Side-chain swaps in a nanobody against a Halopelagius DUF7344 protein

The target is a DUF7344 domain-containing protein from Halopelagius, possibly just one domain of it.

Target sequence: MAVPTQRITEELISPADLTEDEYYRLLSDERRRIVLQTLTDLELPLSVSELAREVAERETESDAGASVPEIRSVETDLHHVHLPLLDDHGIVEYDWQANHIRRS

Starting nanobody, numbered sequentially along the chain: QVQLVQSGGGLVQAGGSLRLSCAASVRDFSYYFFGWYRQAPGKQRELVADISLRGRTRYADSGKGRFTISRDNAKNTVYLQMNRLKPEDTAVYYCHAVDDGADPSYAWGQGTQVTVSS

Co-folded model of the target and the binder:
Amino acid sequence: MAVPTQRITEELISPADLTEDEYYRLLSDERRRIVLQTLTDLELPLSVSELAREVAERETESDAGASVPEIRSVETDLHHVHLPLLDDHGIVEYDWQANHIRRS
Amino acid sequence: QVQLVQSGGGLVQAGGSLRLSCAASVRDFSYYFFGWYRQAPGKQRELVADISLRGRTRYADSGKGRFTISRDNAKNTVYLQMNRLKPEDTAVYYCHAVDDGADPSYAWGQGTQVTVSS
């Protein structure tokens, strides 16, 4: 059983034209790291709702005993914060009007 | 924290122009992604335009070709130039800022009413 998380994450980020500082900042946020790993593990394209559900599940598993994040709250963060930032750096193509995430 | 102060709205006749301004009280303006949103009564807030850290712009179809977003890093200000305004552009317009750092934060401006009369 392969556990390709670091290699797959590098496949998403490696083509992006990032400075070292940008790379470090993109990976510094806990939710954003989970988002990147989730995008690596799942087939694209995805809807924002599908991504939010999966991220919420993974956050629950990684922080047992903490409050369960609501999927709508995750979806809001994805739409306003994480997906626009990832799109700006060329890591994904985010269609913000259709709420689709495609491979860039 | 991050504060966004908007100006430039008002009443204008159809076909006219307005420029909205959004001054950001931030430590490092260049690390912020900015957008303009609008909300008409009874409708959801919708994105009108955004501008990335690197200056890439995106526009909603409703304003494409008529609206221009820009940023002036020296003045810590984001603008929305709106030309050939139509009555359906009537809404409260909000600027929005997103920081891409380790502890991302985002903020909304207070809102600026734009009213386009026929």
């Amino acid at each position: 059983m392969a556990v390709p998380t670091q290699r797959i994450t590098e496949e998403l980020i490696s083509p992006a034209d990032l400075t070292e500082d940008e790379y470090y900042r993109l990976l510094s946020d806990e939710r954003r790291r989970i988002v990147l790993q989730t995008l690596t593990d799942l087939e694209l394209p995805l809807s924002v709702s599908e991504l939010a559900r999966e991220v919420a599940e993974r956050e629950t598993e990684s922080d047992a005993g903490a409050s369960v994040p609501e999927i709508r709250s995750v979806e809001t963060d994805l739409h306003h914060v994480h997906l626009p930032l990832l799109d700006d750096h060329g890591i994904v193509e985010y269609d913000w009007q259709a709420n689709h995430i495609r491979r860039s | 924290q991050v504060q966004l102060v908007q100006s430039g709205g008002g009443l204008v006749q159809a076909g006219g122009s307005l420029r909205l301004s959004c001054a950001a009280s931030v430590r490092d303006f260049s690390y912020y992604f900015f957008g303009w949103y609008r909300q008409a009564p009874g409708k959801q807030r919708e994105l009108v335009a955004d501008i990335s850290l690197r200056g890439r712009t995106r526009y909603a179809d409703s304003g494409k070709g008529r609206f221009t977003i820009s940023r002036d890093n020296a003045k810590n200000t984001v603008y929305l130039q709106m030309n050939r305004l139509k009555p359906e552009d009537t809404a409260v317009y909000y600027c929005h800022a997103v920081d891409d750092g380790a502890d991302p934060s985002y903020a909304w401006g207070q809102g600026t009413q734009v009213t386009v009369s026929s």

All structures and binding outcomes here are computed predictions, and none is a measurement.

The first mutant, V98Y+G101W, is predicted to bind worse than the starting nanobody. Both swaps put large aromatic rings into CDR3, but neither this mutant nor the start has a reliable pose, so no contacts explain the result. The start remains the running best.

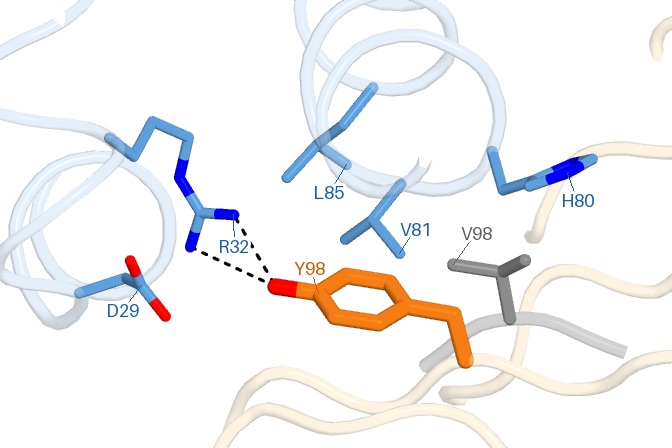
V98Y near target D29, R32, H80, V81 and L85, with the old side chain in gray, the new one in orange and target residues in blue. Each close-up shows one of several predicted models, with close polar atoms joined by dashes; the discussion ignores those that don't recur across predictions.

R54W, in CDR2, is computed to be unfavorable. It exchanges a flexible positive side chain for a rigid aromatic one. The placement of the binder is again uncertain, leaving the cause open, and the swap is dropped.

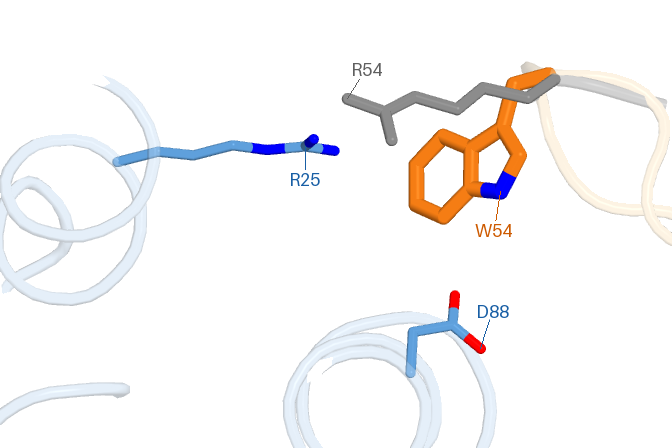
R54W near target R25 and D88, with the old binder laid onto the new pose.

With D100S in CDR3, the nanobody is predicted to bind better. A credible pose now appears, in which S100 hydrogen-bonds to target R25, rests against target L85 and bonds through its backbone to target R32. A small neutral side chain may be easier than a carboxylate to shield from water beside a leucine. This mutant becomes the running best.

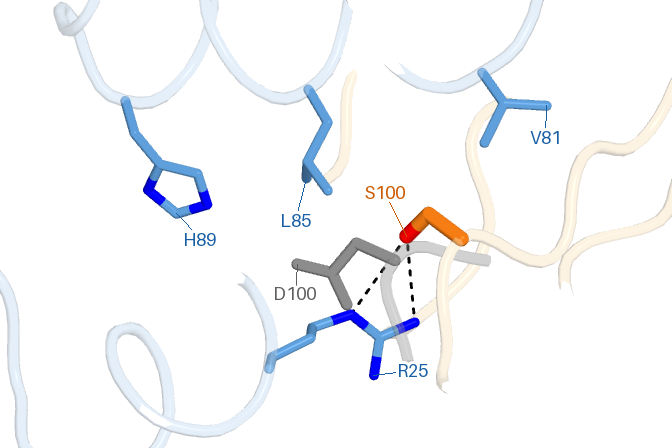
D100S with target R25, V81, L85 and H89.

The CDR2 swap L53I is computed to be neutral. Leucine only grazes target R25, L85 and D88, and isoleucine grazes the last two, while binder V98 gains contact with target H80. Such a light touch probably does little to distinguish the two isomers. L53 is retained.

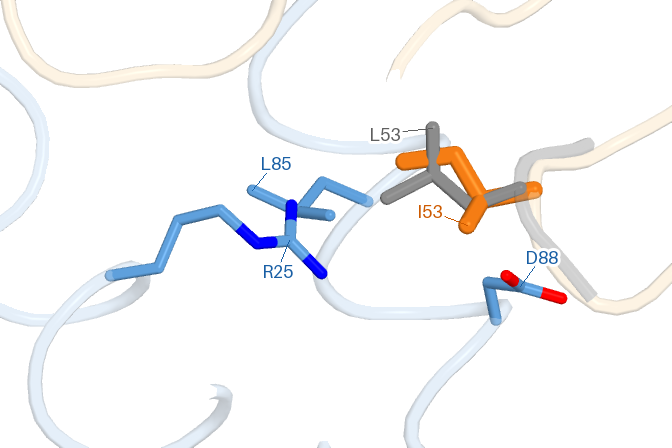
L53I with target R25, L85 and D88.

R58S, also in CDR2, is predicted to bind worse. The long arginine side chain lies against target W96, and with serine the complex no longer has a dependable pose. Serine is probably too short to cover the tryptophan ring, so R58 stays.

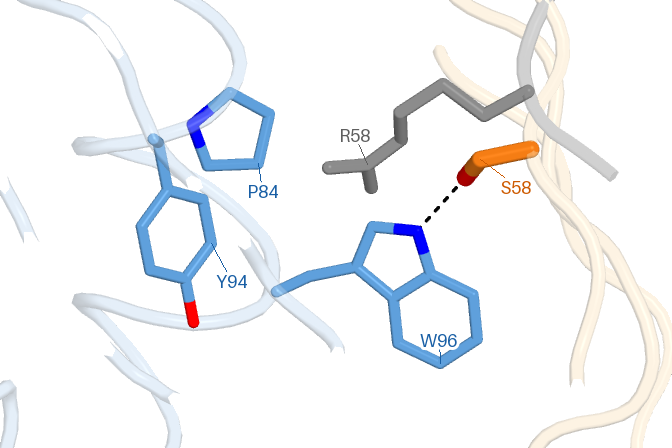
R58S with target P84, Y94 and W96.

The CDR3 pair D99I+Y106V is computed to be unfavorable. In the running best, D99 only brushes target V81, whereas Y106 sits against target T76 and H80. The mutant cannot be placed with confidence. Loss of the tyrosine ring is a plausible cause, but the swaps are not separated, and both are discarded.

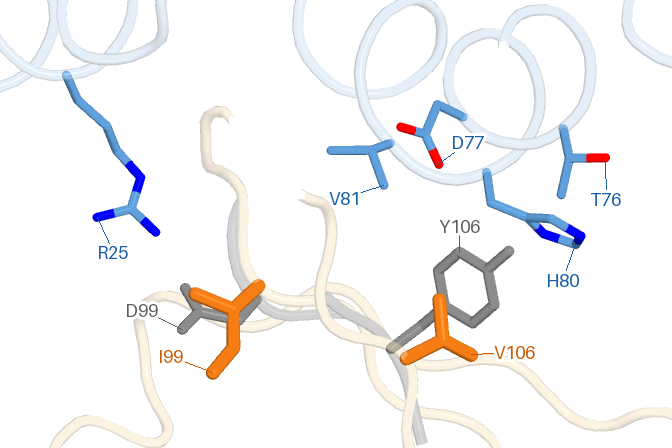
Y106V and D99I near target R25, T76, D77, H80 and V81, with the mutant laid onto the earlier design's pose.

For F33Y, in CDR1, the prediction is worse binding. Phenylalanine fits against target P84, L85 and D88, but tyrosine keeps only P84. A new salt bridge from binder R58 to target D87 does not compensate. The added hydroxyl seems to suit this snug, largely nonpolar patch poorly, and F33 is kept.

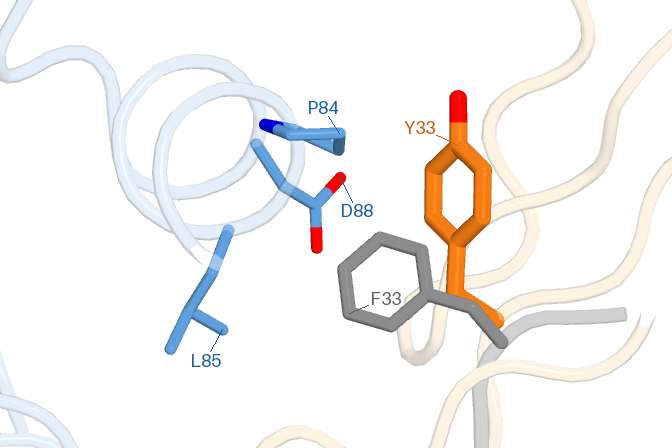
F33Y with target P84, L85 and D88.

Y31D+D103N is predicted to bind better. In CDR1, Y31 simply leans on target R25, whereas D31 forms a salt bridge with it. Position 103, in CDR3, has no lasting target contact as either residue. Binder L53 also settles against target R25, and the backbone of binder A102 bonds to target S28. The new charge pair is the likelier source of the gain, although this mutant cannot apportion credit. Both swaps enter the running best.

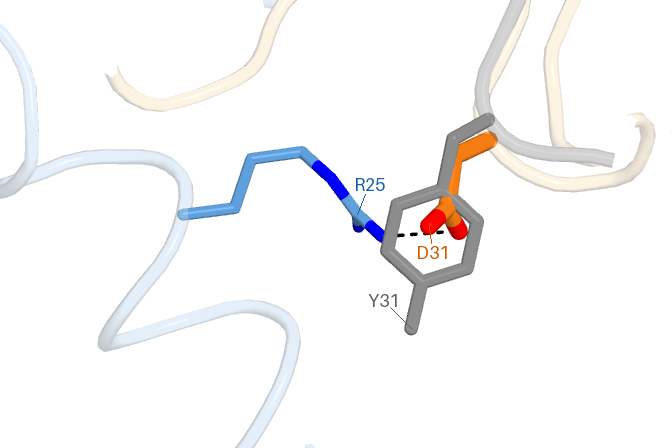
Y31D with target R25.

R54K leaves predicted binding about the same. The CDR2 arginine makes a salt bridge with target E22, hydrogen-bonds to the backbones of target D17 and D88, and lies along target D88 and H89. Lysine keeps only a nonbonded contact with D88, and binder R56 and A102 lose some packing. The contacts do not explain why this costs so little, though the retained positive charge may suit the acidic surroundings. The running best keeps R54.

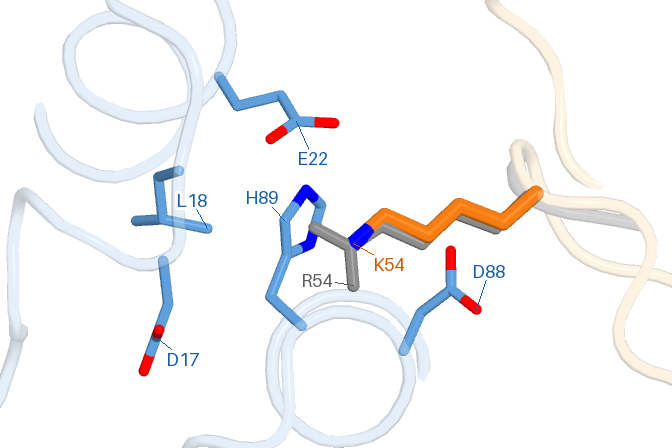
R54K with target D17, L18, E22, D88 and H89.

Two CDR2 swaps, S52Y+Y59D, are together computed to be unfavorable. S52 hydrogen-bonds to target D88, while Y52 touches target P84 and D88 without that bond. Position 59 only skims target W96 in either form. Binder F33 gains target V81, but both it and binder R56 lose packing against D88. The larger ring at 52 may crowd its neighbors, although Y59D could also contribute. Neither is carried forward.

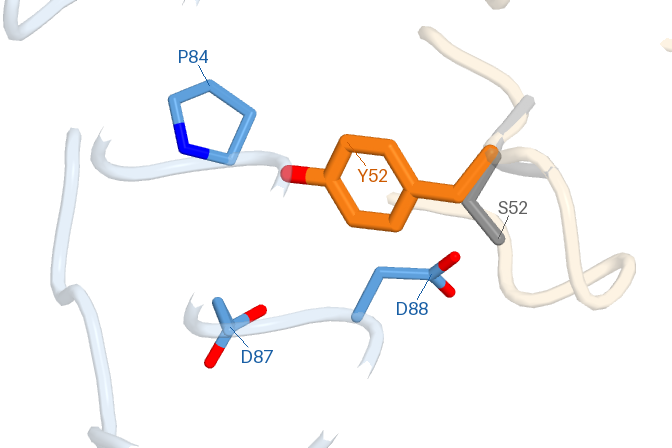
S52Y with target P84, D87 and D88.

R56P is predicted to bind far worse. This CDR2 arginine forms salt bridges with target D87 and D88 and hydrogen-bonds to the D87 backbone. With proline, no trustworthy pose remains. Proline removes the charge and restricts the loop's backbone, and either effect could account for the large loss. R56 stays.

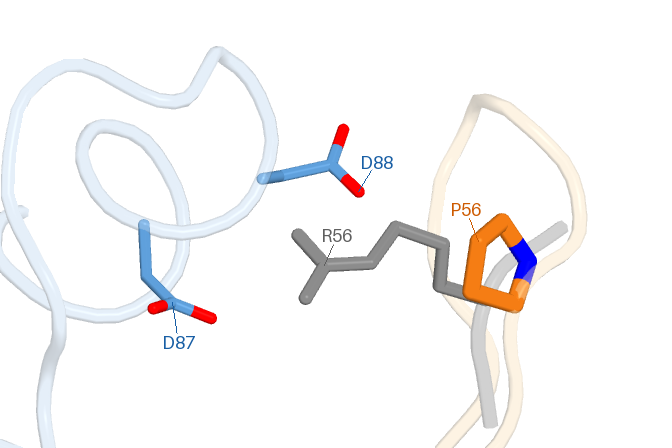
R56P with target D87 and D88.

The combination R54K+G101D is computed to be unfavorable and is set aside. K54 keeps the salt bridge to target E22 but none of arginine's other contacts. In CDR3, G101 bonds through its backbone to target R32, whereas D101 is only loosely in touch with target S28 and R32. Binder H96 gains a hydrogen bond to target H80, and binder R56 loses packing against target D88. Since R54K alone is about neutral, G101D is the probable cause, perhaps because a side chain here hinders the backbone's close approach.

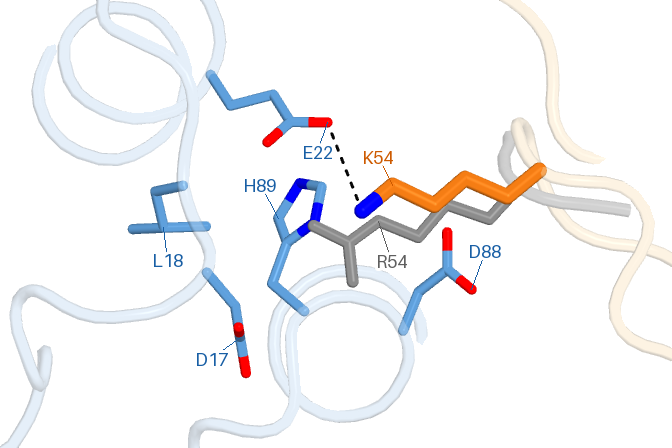
R54K with target D17, L18, E22, D88 and H89.

D31Y+S100D, which restores two starting residues, is predicted to bind worse. Y31 touches target R25 and hydrogen-bonds to target D21, but the salt bridge to R25 now comes from binder D100, which keeps serine's contacts with target R32 and L85. Binder N103 gains a backbone bond to target D29, while binder L53, R56 and Y106 lose packing. It appears to matter which position supplies the acid for R25. The running best is unchanged.

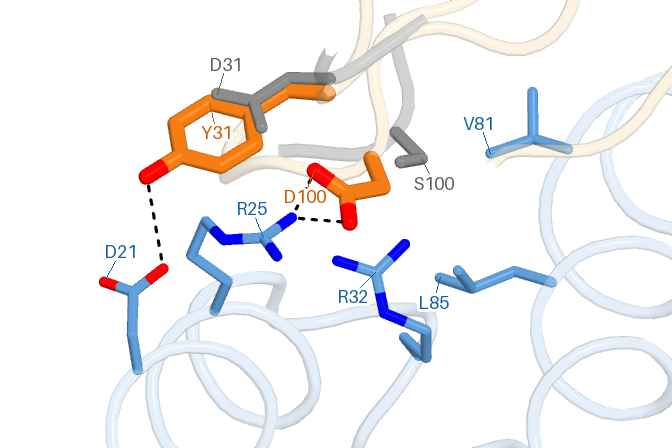
S100D and D31Y with target D21, R25, R32, V81 and L85.

Worse binding is predicted for R58K+P104G. In CDR2, K58 leaves target W96 for a salt bridge with target D87 and a hydrogen bond to the target Y94 backbone. In CDR3, P104 nestles against target D29, V81 and H82, whereas glycine offers only a backbone bond to D29. Binder S100 gains a hydrogen bond to target R25. The new polar contacts apparently fail to repay the lost packing, but neither swap can be singled out, and both are dropped.

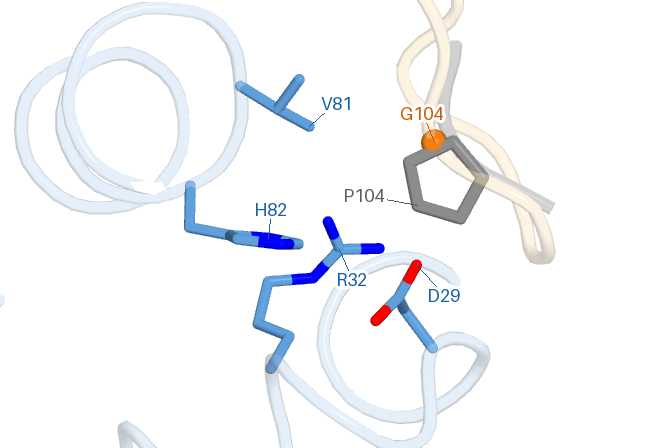
P104G with target D29, R32, V81 and H82.

P104K is computed to be strongly unfavorable. Lysine forms salt bridges with target D29 and D77, but gives up target V81 and H82 and brings its charge close to target R31. Binder F33 and Y106 lose packing, and binder G101 loses its bond to target R32. Repulsion may contribute, but both glycine and lysine forfeit the same contacts, which suggests that proline's compact, rigid ring is what suits this spot. P104 is retained.

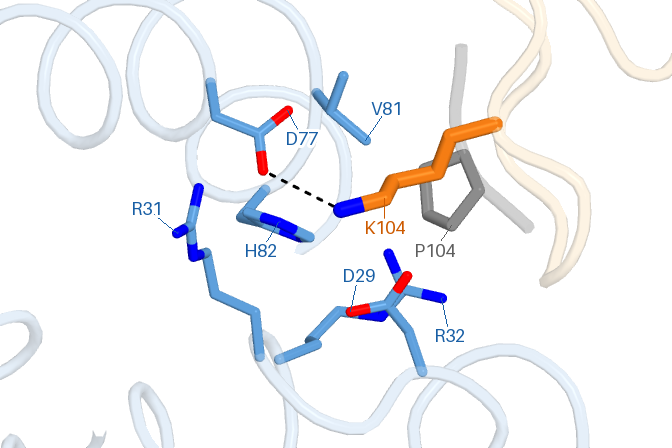
P104K with target D29, R31, R32, D77, V81 and H82.

On its own, S100D is predicted to bind far worse, so serine stays. Aspartate adds a salt bridge to target R25 and keeps the contacts with target R32 and L85, while binder R58 and A60 gain contacts with target D87 and W96, respectively. However, binder F33 comes away from target L85 and D88, and binder L53 from R25. Aspartate at 100 is predicted to trail serine with either residue at binder position 31, so competition for R25 cannot be the whole explanation. A charge beside L85 may be costly to bury and may disturb nearby packing.

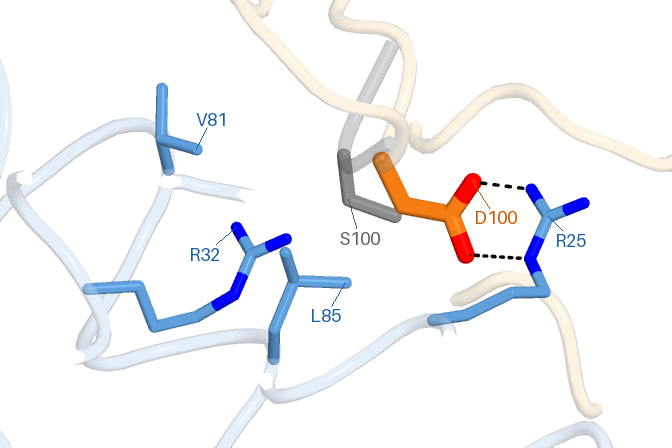
S100D with target R25, R32, V81 and L85.

S52T, in CDR2, is computed to be favorable. Like serine, threonine touches target D88 and hydrogen-bonds to it. The differences lie elsewhere: in the framework, Y37 gains a hydrogen bond to target H79 and D61 a backbone bond to target Q97, while binder R56 loses packing against D88. The extra methyl group may adjust how the nanobody sits, though the local contacts do not show how. This mutant becomes the running best.

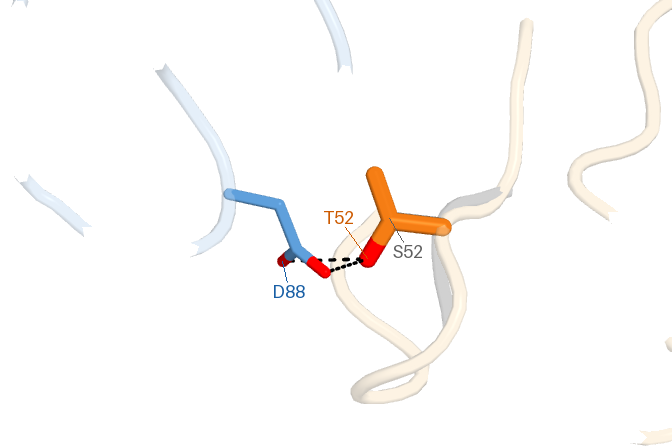
S52T with target D88.

The single swap D31Y is predicted to bind far worse and is not kept. Tyrosine still touches target R25 and adds a hydrogen bond to target D21, but the salt bridge is gone. So are the two framework bonds just gained and the salt bridge from binder R56 to target D88, with only a contact between binder Y106 and target T76 in return. This isolates position 31 and supports the inference that its acid drives the earlier gain from Y31D+D103N.

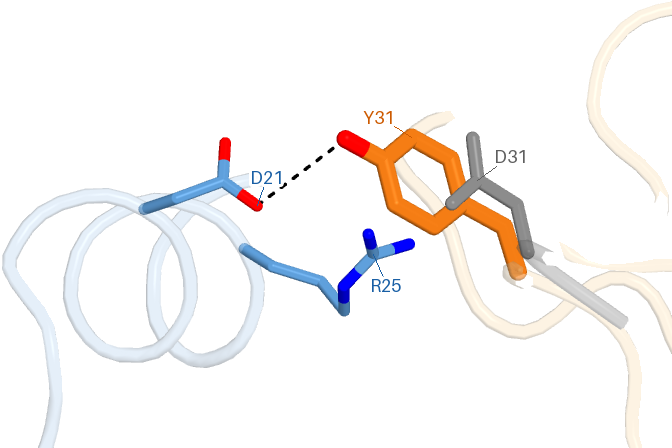
D31Y with target D21 and R25.

The best design overall carries Y31D+S52T+D100S+D103N. It is predicted to bind far better than the start, with moderate confidence in the modelled interface.

Final nanobody: QVQLVQSGGGLVQAGGSLRLSCAASVRDFSDYFFGWYRQAPGKQRELVADITLRGRTRYADSGKGRFTISRDNAKNTVYLQMNRLKPEDTAVYYCHAVDSGANPSYAWGQGTQVTVSS

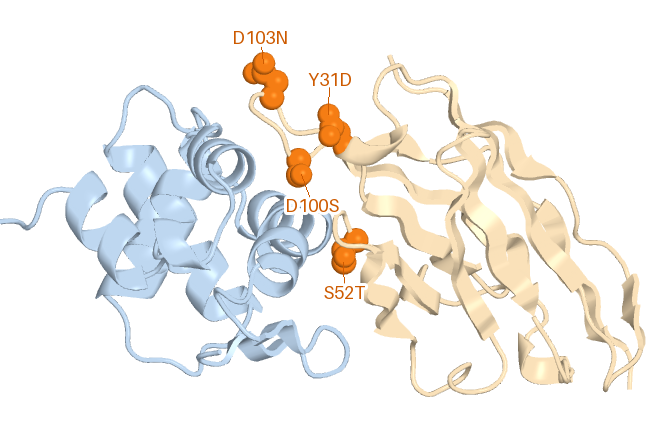
The whole final complex, with the target in pale blue, the binder in pale orange and the side chains that differ from the start as orange spheres.

The predictions favor a binder that meets the target's charges from particular positions. Target R25 is best served by an acid at binder position 31 and a small neutral hydrogen-bonding residue at 100. The acidic patch around target E22, D87 and D88 favors arginine at binder 56, a positive side chain at 54 (lysine alone does about as well as arginine) and a small hydroxyl-bearing residue at 52, preferably threonine.

Close packing carries much of the remaining modelled interface. Binder F33 covers target P84 and L85, P104 sits against target D29 and V81, and R58 joins framework L47 at target W96. Glycine at binder 101 appears to let the CDR3 backbone reach target S28 and R32. Binder Y37, H96, V98, Y106 and W108 surround target H80, although none is tested by a swap of its own.

The predictions disfavor aspartate at binder 100 and probably 101, tyrosine at 31 or 33, proline at 56, serine at 58 and lysine at 104. Mutants with bulky rings at 52, 54, 98 or 101 also fare worse, on less direct evidence. Against this target, a new salt bridge is not predicted to help when it comes at the expense of existing packing.